Client: The target is the F5/8 type C domain containing protein from Carpediemonas membranifera.

Target sequence: MKNYSLSDQGASIHSFTSQYHHGCACENLLLRHPSLCWFTSVNENFPQSVVLDMGQDIALDKIGFFLHGENNQNPKHITFHLGPTPDEAAMRLVVDSELEHRGGDFLYPVTETARYVKYTITDNYGGSGSYTTKLFLFGSAACSPE

Starting minibinder sequence: MSEELRALFDEVLEEVAAEYGIEVDELLLESIPYVDRIEAATTREQFRAILREVAEDYLRRLAQ

Computed backbone of the complex, before any changes:
């Protein structure tokens, strides 16, 4: 299975709510780099979100994210919405999870075909902002690549 | 943070990264846990003191 969150696989950022600095921009979620991350603004309340365009319809089998640290900026509660368009009203909520306070991988099995993914942090562990290091969007193209 | 303070922070970030031999983007990422102190800072010397602390903590962790 390929990770369709990566820019070299055709993913791009459609929209986002905030980012603290261009060096921790939401585009870092699309890179293979092990420690570049998206960090939100510190002057805005939750929720904080990013909408990815995978560039094509993907039959997703497993989705999630990676956190490189374990601190008060870790997300405590997240959601994933999936859909054919970037409009949340056209999306389906597929993950709504309160997280253990730890680093590492958080993975959720799904069975859904989508082009757009909305990843939302709705709470953290007391920090003024929150972050995510990598997104995982594992699946296969809905049409065979030629 | 204002555009002017952001530019000052970025300038000091480059200076401290060079001082400690750390890549600028690595020092930036290591500074994220210090963001509340960074947001309270308003002078070059305040930014420098914070970023030197970040750099020293980072290098200490690498040495472990």
């Amino acid at each position: 299975m390929k990770n369709y969150s990566l820019s070299d696989q055709g993913a791009s950022i459609h929209s986002f709510t905030s980012q603290y600095h261009h060096g921790c921009a939401c585009e870092n979620l699309l890179l293979r780099h092990p420690s570049l991350c998206w960090f939100t603004s510190v002057n805005e309340n939750f929720p904080q979100s990013v909408v990815l365009d995978m560039g094509q319809d993907i039959a997703l089998d497993k989705i999630g994210f990676f956190l490189h640290g374990e601190n008060n900026q870790n997300p405590k509660h997240i959601t994933f919405h999936l859909g054919p368009t970037p409009d949340e009203a056209a999306m389906r909520l597929v993950v709504d999870s309160e997280l253990e306070h730890r680093g590492g991988d958080f993975l959720y099995p799904v069975t859904e075909t989508a082009r757009y993914v909305k990843y939302t942090i709705t709470d953290n562990y007391g920090g003024s902002g929150s972050y995510t290091t990598k997104l995982f969007l594992f699946g296969s193209a809905a049409c065979s690549p030629e | 943070m204002s555009e002017e303070l952001r530019a000052l922070f970025d300038e000091v970030l480059e200076e401290v990264a060079a001082e400690y031999g750390i890549e600028v983007d690595e020092l930036l990422l290591e500074s994220i846990p210090y963001v509340d102190r960074i947001e309270a800072a308003t002078t070059r010397e305040q930014f420098r003191a914070i970023l030197r602390e970040v750099a020293e903590d980072y290098l200490r962790r690498l040495a472990q």

Consultant: All the structures and binding outcomes we discuss are computed predictions, and none is a measurement.

Client: The binder's M1 sits in a loop and only grazes target Y20 and N43. Can I order M1F without worrying about losing binding?

Consultant: No, binding likely drops relative to the starting design, our reference. The candidate has no reliable placement on the target, and methionine's faint contacts don't explain why.

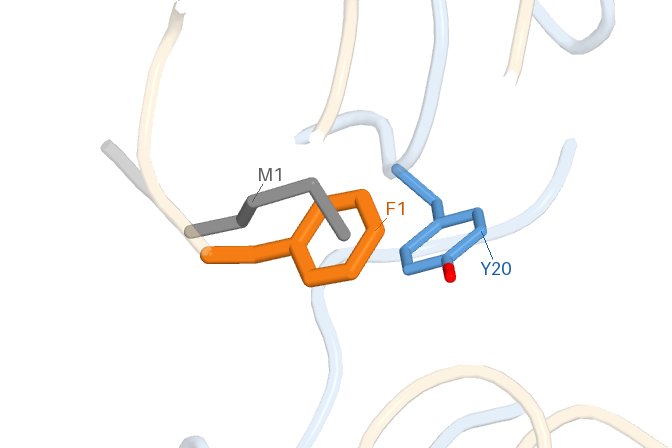
M1F beside target Y20, with the old side chain in gray, the new one in orange and the target residue in blue. In every panel, a dashed line is a polar contact in that particular model; the description keeps to bonds found in a majority of the models.

Client: D10, in the binder's first helix, hydrogen-bonds to target H21. Does D10H favour binding or disfavour it?

Consultant: The prediction disfavours it, and no convincing complex emerges. A bulky ring probably cannot reproduce the way the short carboxylate meets the target histidine.

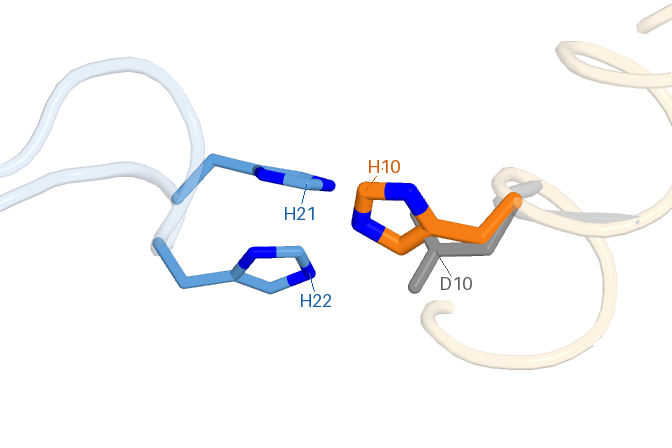
D10H laid onto the reference pose, with target H21 and H22.

Client: V35, in the binder's second helix, rests against target Y20, F39 and V42. Does V35F retain, exceed or fall short of the reference's binding?

Consultant: It is predicted to fall short, with its position on the target left uncertain. Phenylalanine keeps the hydrophobic character but may be too large for this patch.

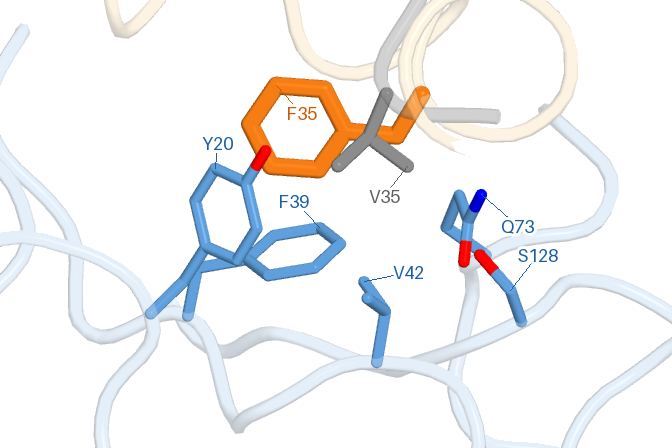
V35F with target Y20, F39, V42, Q73 and S128.

Client: Can I safely order V35T, replacing that same valine against target Y20, F39 and V42?

Consultant: No, expect weaker binding, again without a dependable pose. Threonine is about valine's size but trades a methyl for a hydroxyl, which is costly to bury. The site seems to need something both compact and nonpolar.

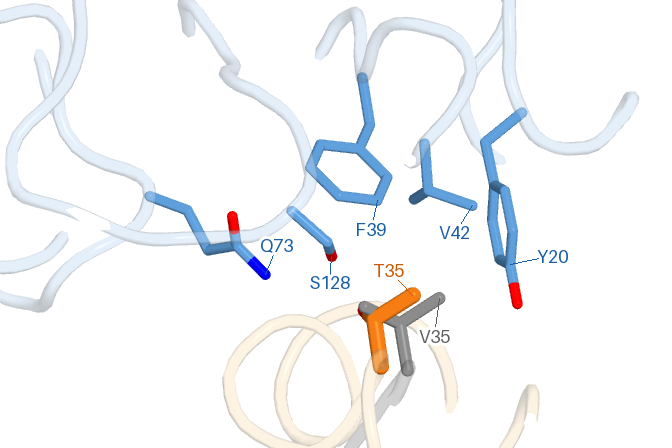
V35T with target Y20, F39, V42, Q73 and S128.

Client: Q46, in the binder's third helix, has no lasting contact with the target. Does Q46E help binding or hurt it?

Consultant: Neither, the predictions suggest, so the reference stays. The glutamate doesn't engage the target either, which probably explains the tolerance. Binder R6 picks up packing against target Y20, to no evident benefit.

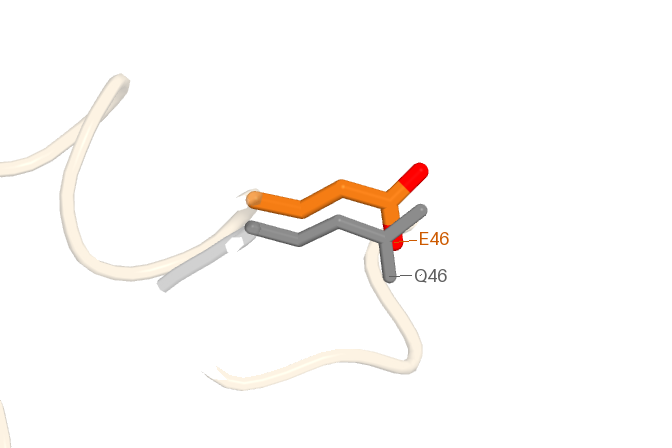
Q46E, with no target residue near enough to draw.

Client: Binder I32, in the second helix, lies against target C24 and F39, and its backbone hydrogen-bonds to target Q73. How does I32H compare with the reference?

Consultant: Its predicted binding falls short, and no clear docking arrangement appears. A flat, polar ring is probably a poor substitute for a branched hydrocarbon on that nonpolar surface.

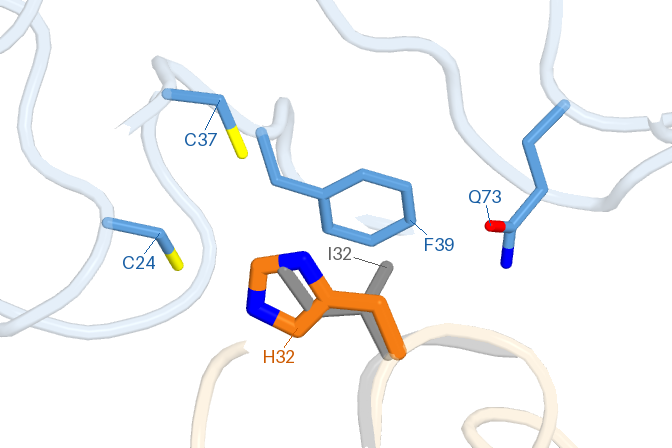
I32H laid onto the reference pose, with target C24, C37, F39 and Q73.

Client: D25, in the binder's second helix, just brushes target L36. Can I order D25N without losing binding?

Consultant: Yes, predicted binding improves greatly, and this candidate becomes the reference. N25 settles against target L36, and binder E26 now meets target S35. Binder I32 gains packing with target Q73 and Y131, while giving up target C24 and its backbone bond to Q73. Removing a charge beside a leucine plausibly lets the helix seat more comfortably.

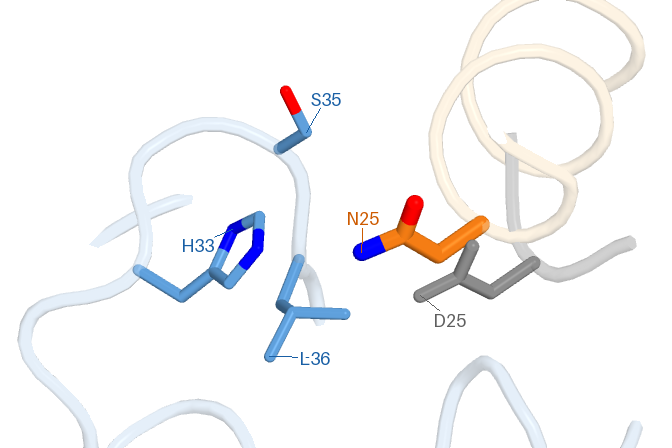
D25N with target H33, S35 and L36.

Client: Binder E39, in the second helix, hydrogen-bonds to target Y20 and leans on both Y20 and V42. Is E39R favourable or unfavourable?

Consultant: Strongly unfavourable in the predictions, with no trustworthy pose. Glutamate can accept a hydrogen bond from a tyrosine hydroxyl. Arginine is longer, oppositely charged and a donor, so it probably cannot fill that role.

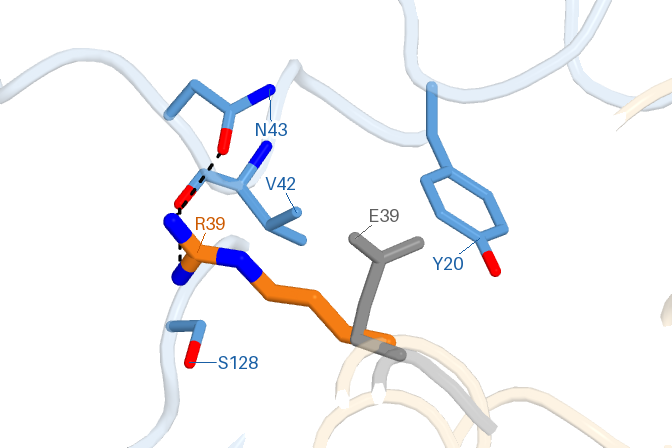
E39R with target Y20, V42, N43 and S128.

Client: Back to binder D10 and its hydrogen bond to target H21. Does D10E match, beat or trail the reference?

Consultant: It trails in modelled binding. E10 still bonds to H21 and also presses against it, but binder F9 loses target H21 and binder L28 loses target C24. The extra methylene may preserve the bond at the expense of nearby packing, which would make aspartate's short reach an asset.

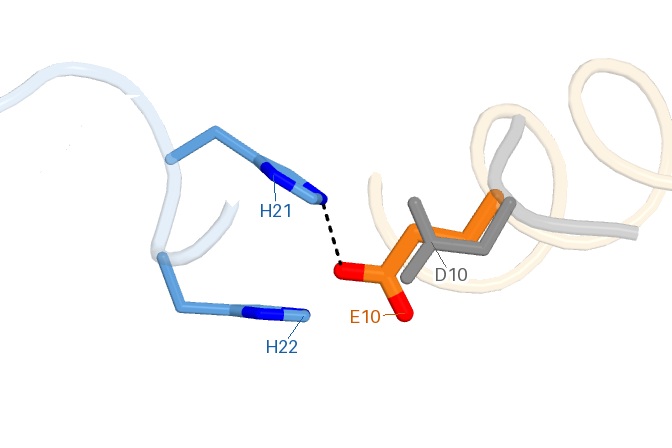
D10E with target H21 and H22.

Client: Binder I32 now sits against target F39, Q73 and Y131. Can I order I32E and count on keeping binding?

Consultant: No, binding is expected to drop sharply, and the candidate cannot be placed with confidence. Burying a carboxylate between aromatic residues likely strips away its water with little in return.

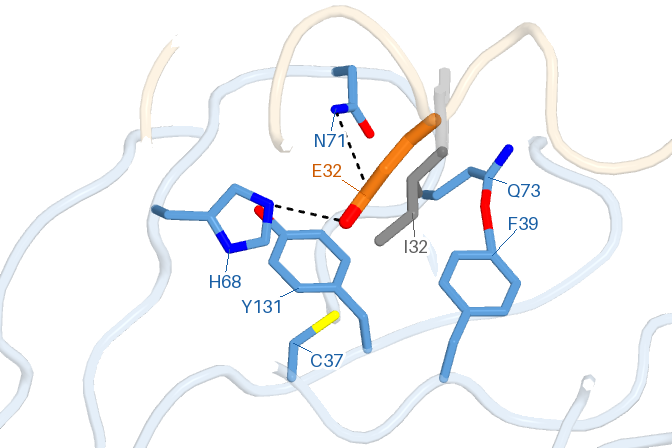
I32E with target C37, F39, H68, N71, Q73 and Y131.

Client: D36, in the binder's second helix, hydrogen-bonds to target S128. Does D36E favour binding or disfavour it?

Consultant: It favours predicted binding, and joins D25N in the reference. E36 keeps the bond to target S128, packs against that residue, and adds hydrogen bonds to its backbone and to target Q73. Here the extra methylene seems to bring new partners within reach, although the same swap is unfavourable at binder position 10.

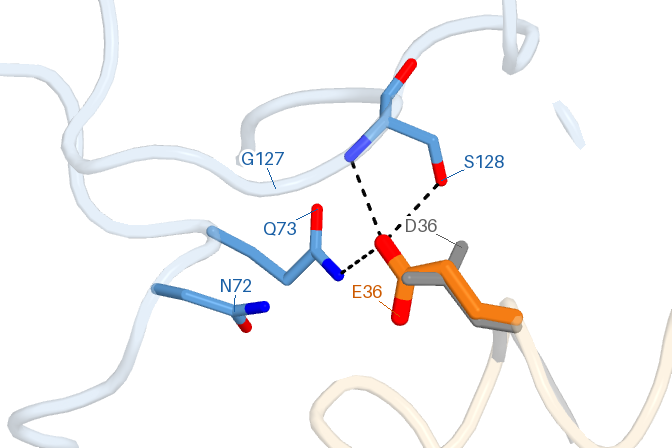
D36E with target N72, Q73, G127 and S128.

Client: Binder L29, in the second helix, nestles against target S35, C37 and H68. Does L29Y retain, exceed or fall short of the reference's binding?

Consultant: It is computed to fall short. Y29 keeps those contacts and adds a hydrogen bond to target T133, but binder N25 loses target L36 and binder I32 loses target Y131. The larger ring may wedge its neighbours away, costing more than the new bond supplies.

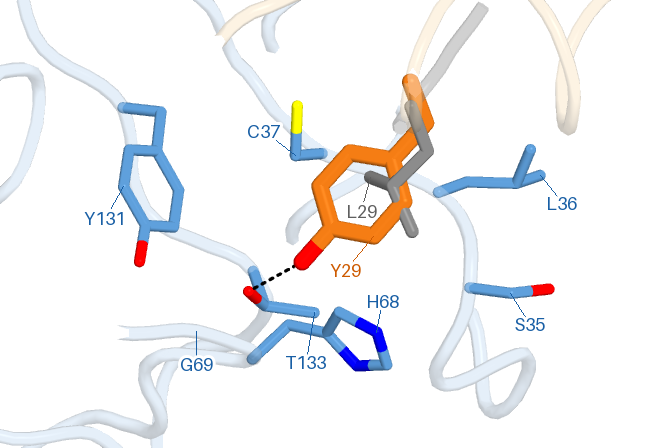
L29Y with target S35, L36, C37, H68, Y131 and T133.

Client: Is I32S safe to order, given that the binder's isoleucine touches target F39, Q73 and Y131?

Consultant: No, a large loss of binding is predicted, with no settled pose. Serine is small and polar, so it probably leaves the aromatic surface without a packing partner.

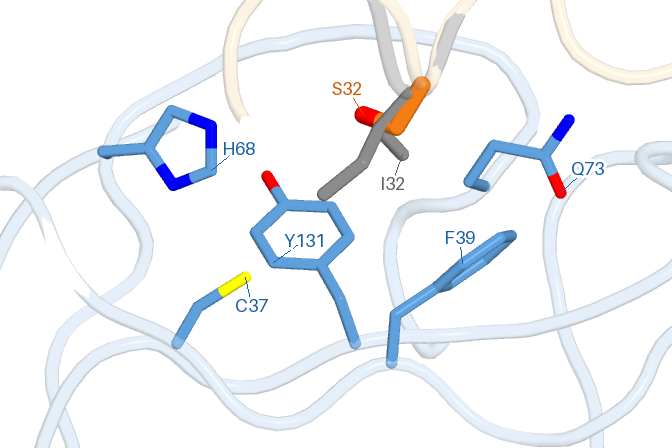
I32S laid onto the reference pose, with target C37, F39, H68, Q73 and Y131.

Client: R6, in the binder's first helix, hydrogen-bonds to the backbone of target Y20. Does R6Y work for binding or against it?

Consultant: Heavily against it, as modelled. Y6 rests on target Y20 without the backbone bond, and binder L28 loses contact with target H21. Arginine's long, flexible donor side chain may secure this edge of the interface in a way that ring packing cannot.

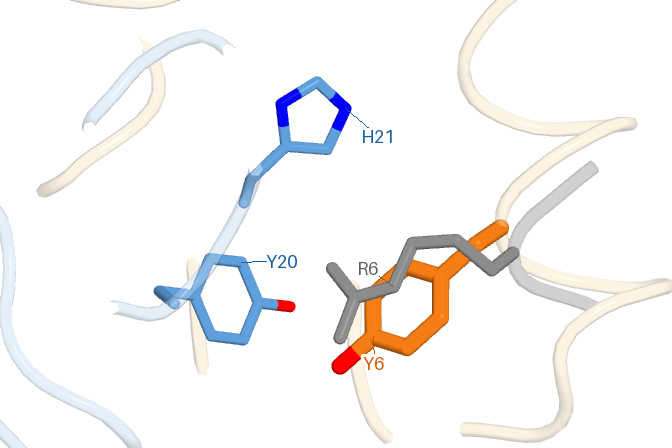
R6Y with target Y20 and H21.

Client: Where does I32A stand against the reference, with alanine replacing the isoleucine that meets target F39, Q73 and Y131?

Consultant: Far below it in predicted binding, and without a credible placement. Alanine is nonpolar, so avoiding polarity is apparently not enough. Together with histidine, glutamate and serine, it suggests that this position needs hydrophobic bulk.

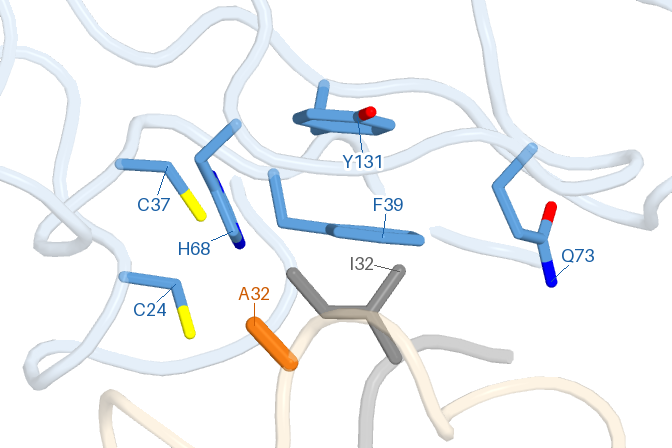
I32A with target C24, C37, F39, H68, Q73 and Y131.

Client: P33, in the binder's second helix, touches target N71. Can I order P33H without risking binding?

Consultant: No, expect a steep drop. The histidine keeps that contact and hydrogen-bonds to N71, and the backbone of binder I32 regains its bond to target Q73. However, I32 stops packing against Q73, and binder L29 loses target H68. Proline's compact shape may seat the helix in a way that matters more than the added bonds.

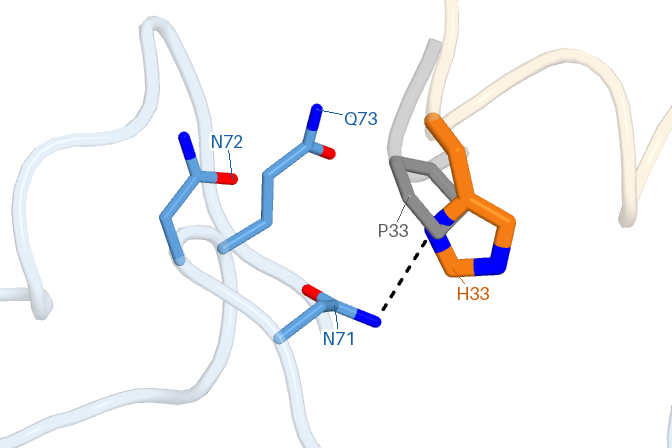
P33H with target N71, N72 and Q73.

Client: E26, in the binder's second helix, lies against target S35. Does E26H favour binding or disfavour it?

Consultant: Neither, it seems from the prediction, so the reference is unchanged. H26 keeps the contact and adds a hydrogen bond to S35. That bond may do little more than replace one with water.

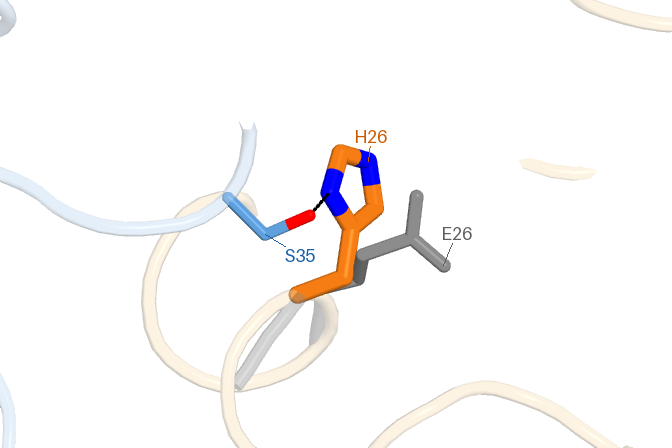
E26H with target S35.

Client: And E26R, at that same contact with target S35: does it retain, exceed or fall short of the reference's binding?

Consultant: It is predicted to exceed it, and the swap is carried forward. R26 packs against and hydrogen-bonds to S35, and also bonds to the backbone of target P34. Binder E23, in a loop, gains hydrogen bonds to target H33 and S35. Arginine's reach probably supports a wider network than histidine can.

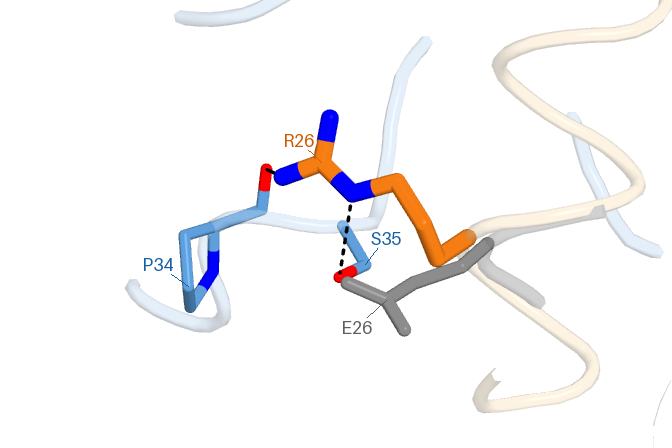
E26R with target P34 and S35.

Client: A40, in the binder's second helix, makes no consistent contact with the target. Can I order A40E without worrying about binding?

Consultant: Yes, predicted binding holds about steady. E40 also stays clear of the target, which likely explains the indifference. The reference keeps its alanine.

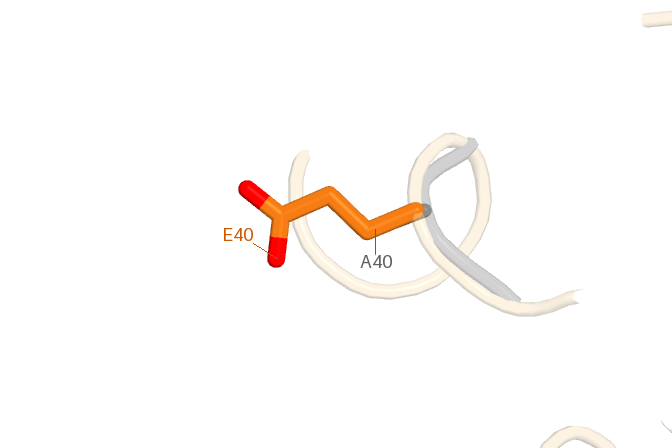
A40E, with no target residue near enough to draw.

Client: Which design comes out best overall?

Consultant: The one carrying D25N/E26R/D36E. It is predicted to bind far better than the starting design, and its interface is modelled with confidence.

Its sequence: MSEELRALFDEVLEEVAAEYGIEVNRLLLESIPYVERIEAATTREQFRAILREVAEDYLRRLAQ

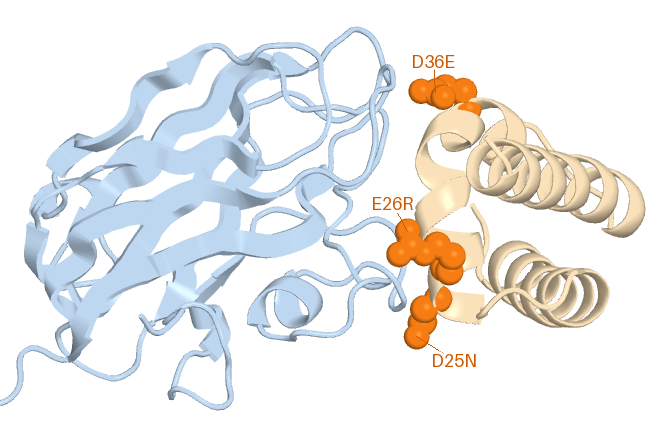
The whole D25N/E26R/D36E complex, with the target in pale blue, the binder in pale orange and the swapped side chains as orange spheres.

Client: So what does this target want from a binder?

Consultant: The predictions favour a closely fitted nonpolar face on the binder's second helix. That means isoleucine's bulk at 32 against target F39, Q73 and Y131, and a compact valine at 35 against target Y20, F39 and V42. Leucine at 29 covers target S35 to C37 and H68, and proline at 33 meets target N71. Binder F9 and L28 also pack around target H21, though no swap tests them.

Around that face, they favour polar side chains of particular length and charge. Arginines at binder 6 and 26 reach the target backbone at Y20 and P34, respectively. A short aspartate at 10 suits target H21, a longer glutamate at 36 spans target Q73 and S128, and glutamate at 39 pairs with target Y20. At 25, neutral asparagine is preferred to aspartate beside target L36. Binder positions 40 and 46 tolerate glutamate without gaining from it.

The predictions argue against small or polar residues at binder 32, a hydroxyl or large ring at 35, charge reversal at 39, extra length at 10, and the aromatic rings tried at 1, 6, 10, 29 and 33. They also discourage buying a new hydrogen bond at the price of neighbouring packing.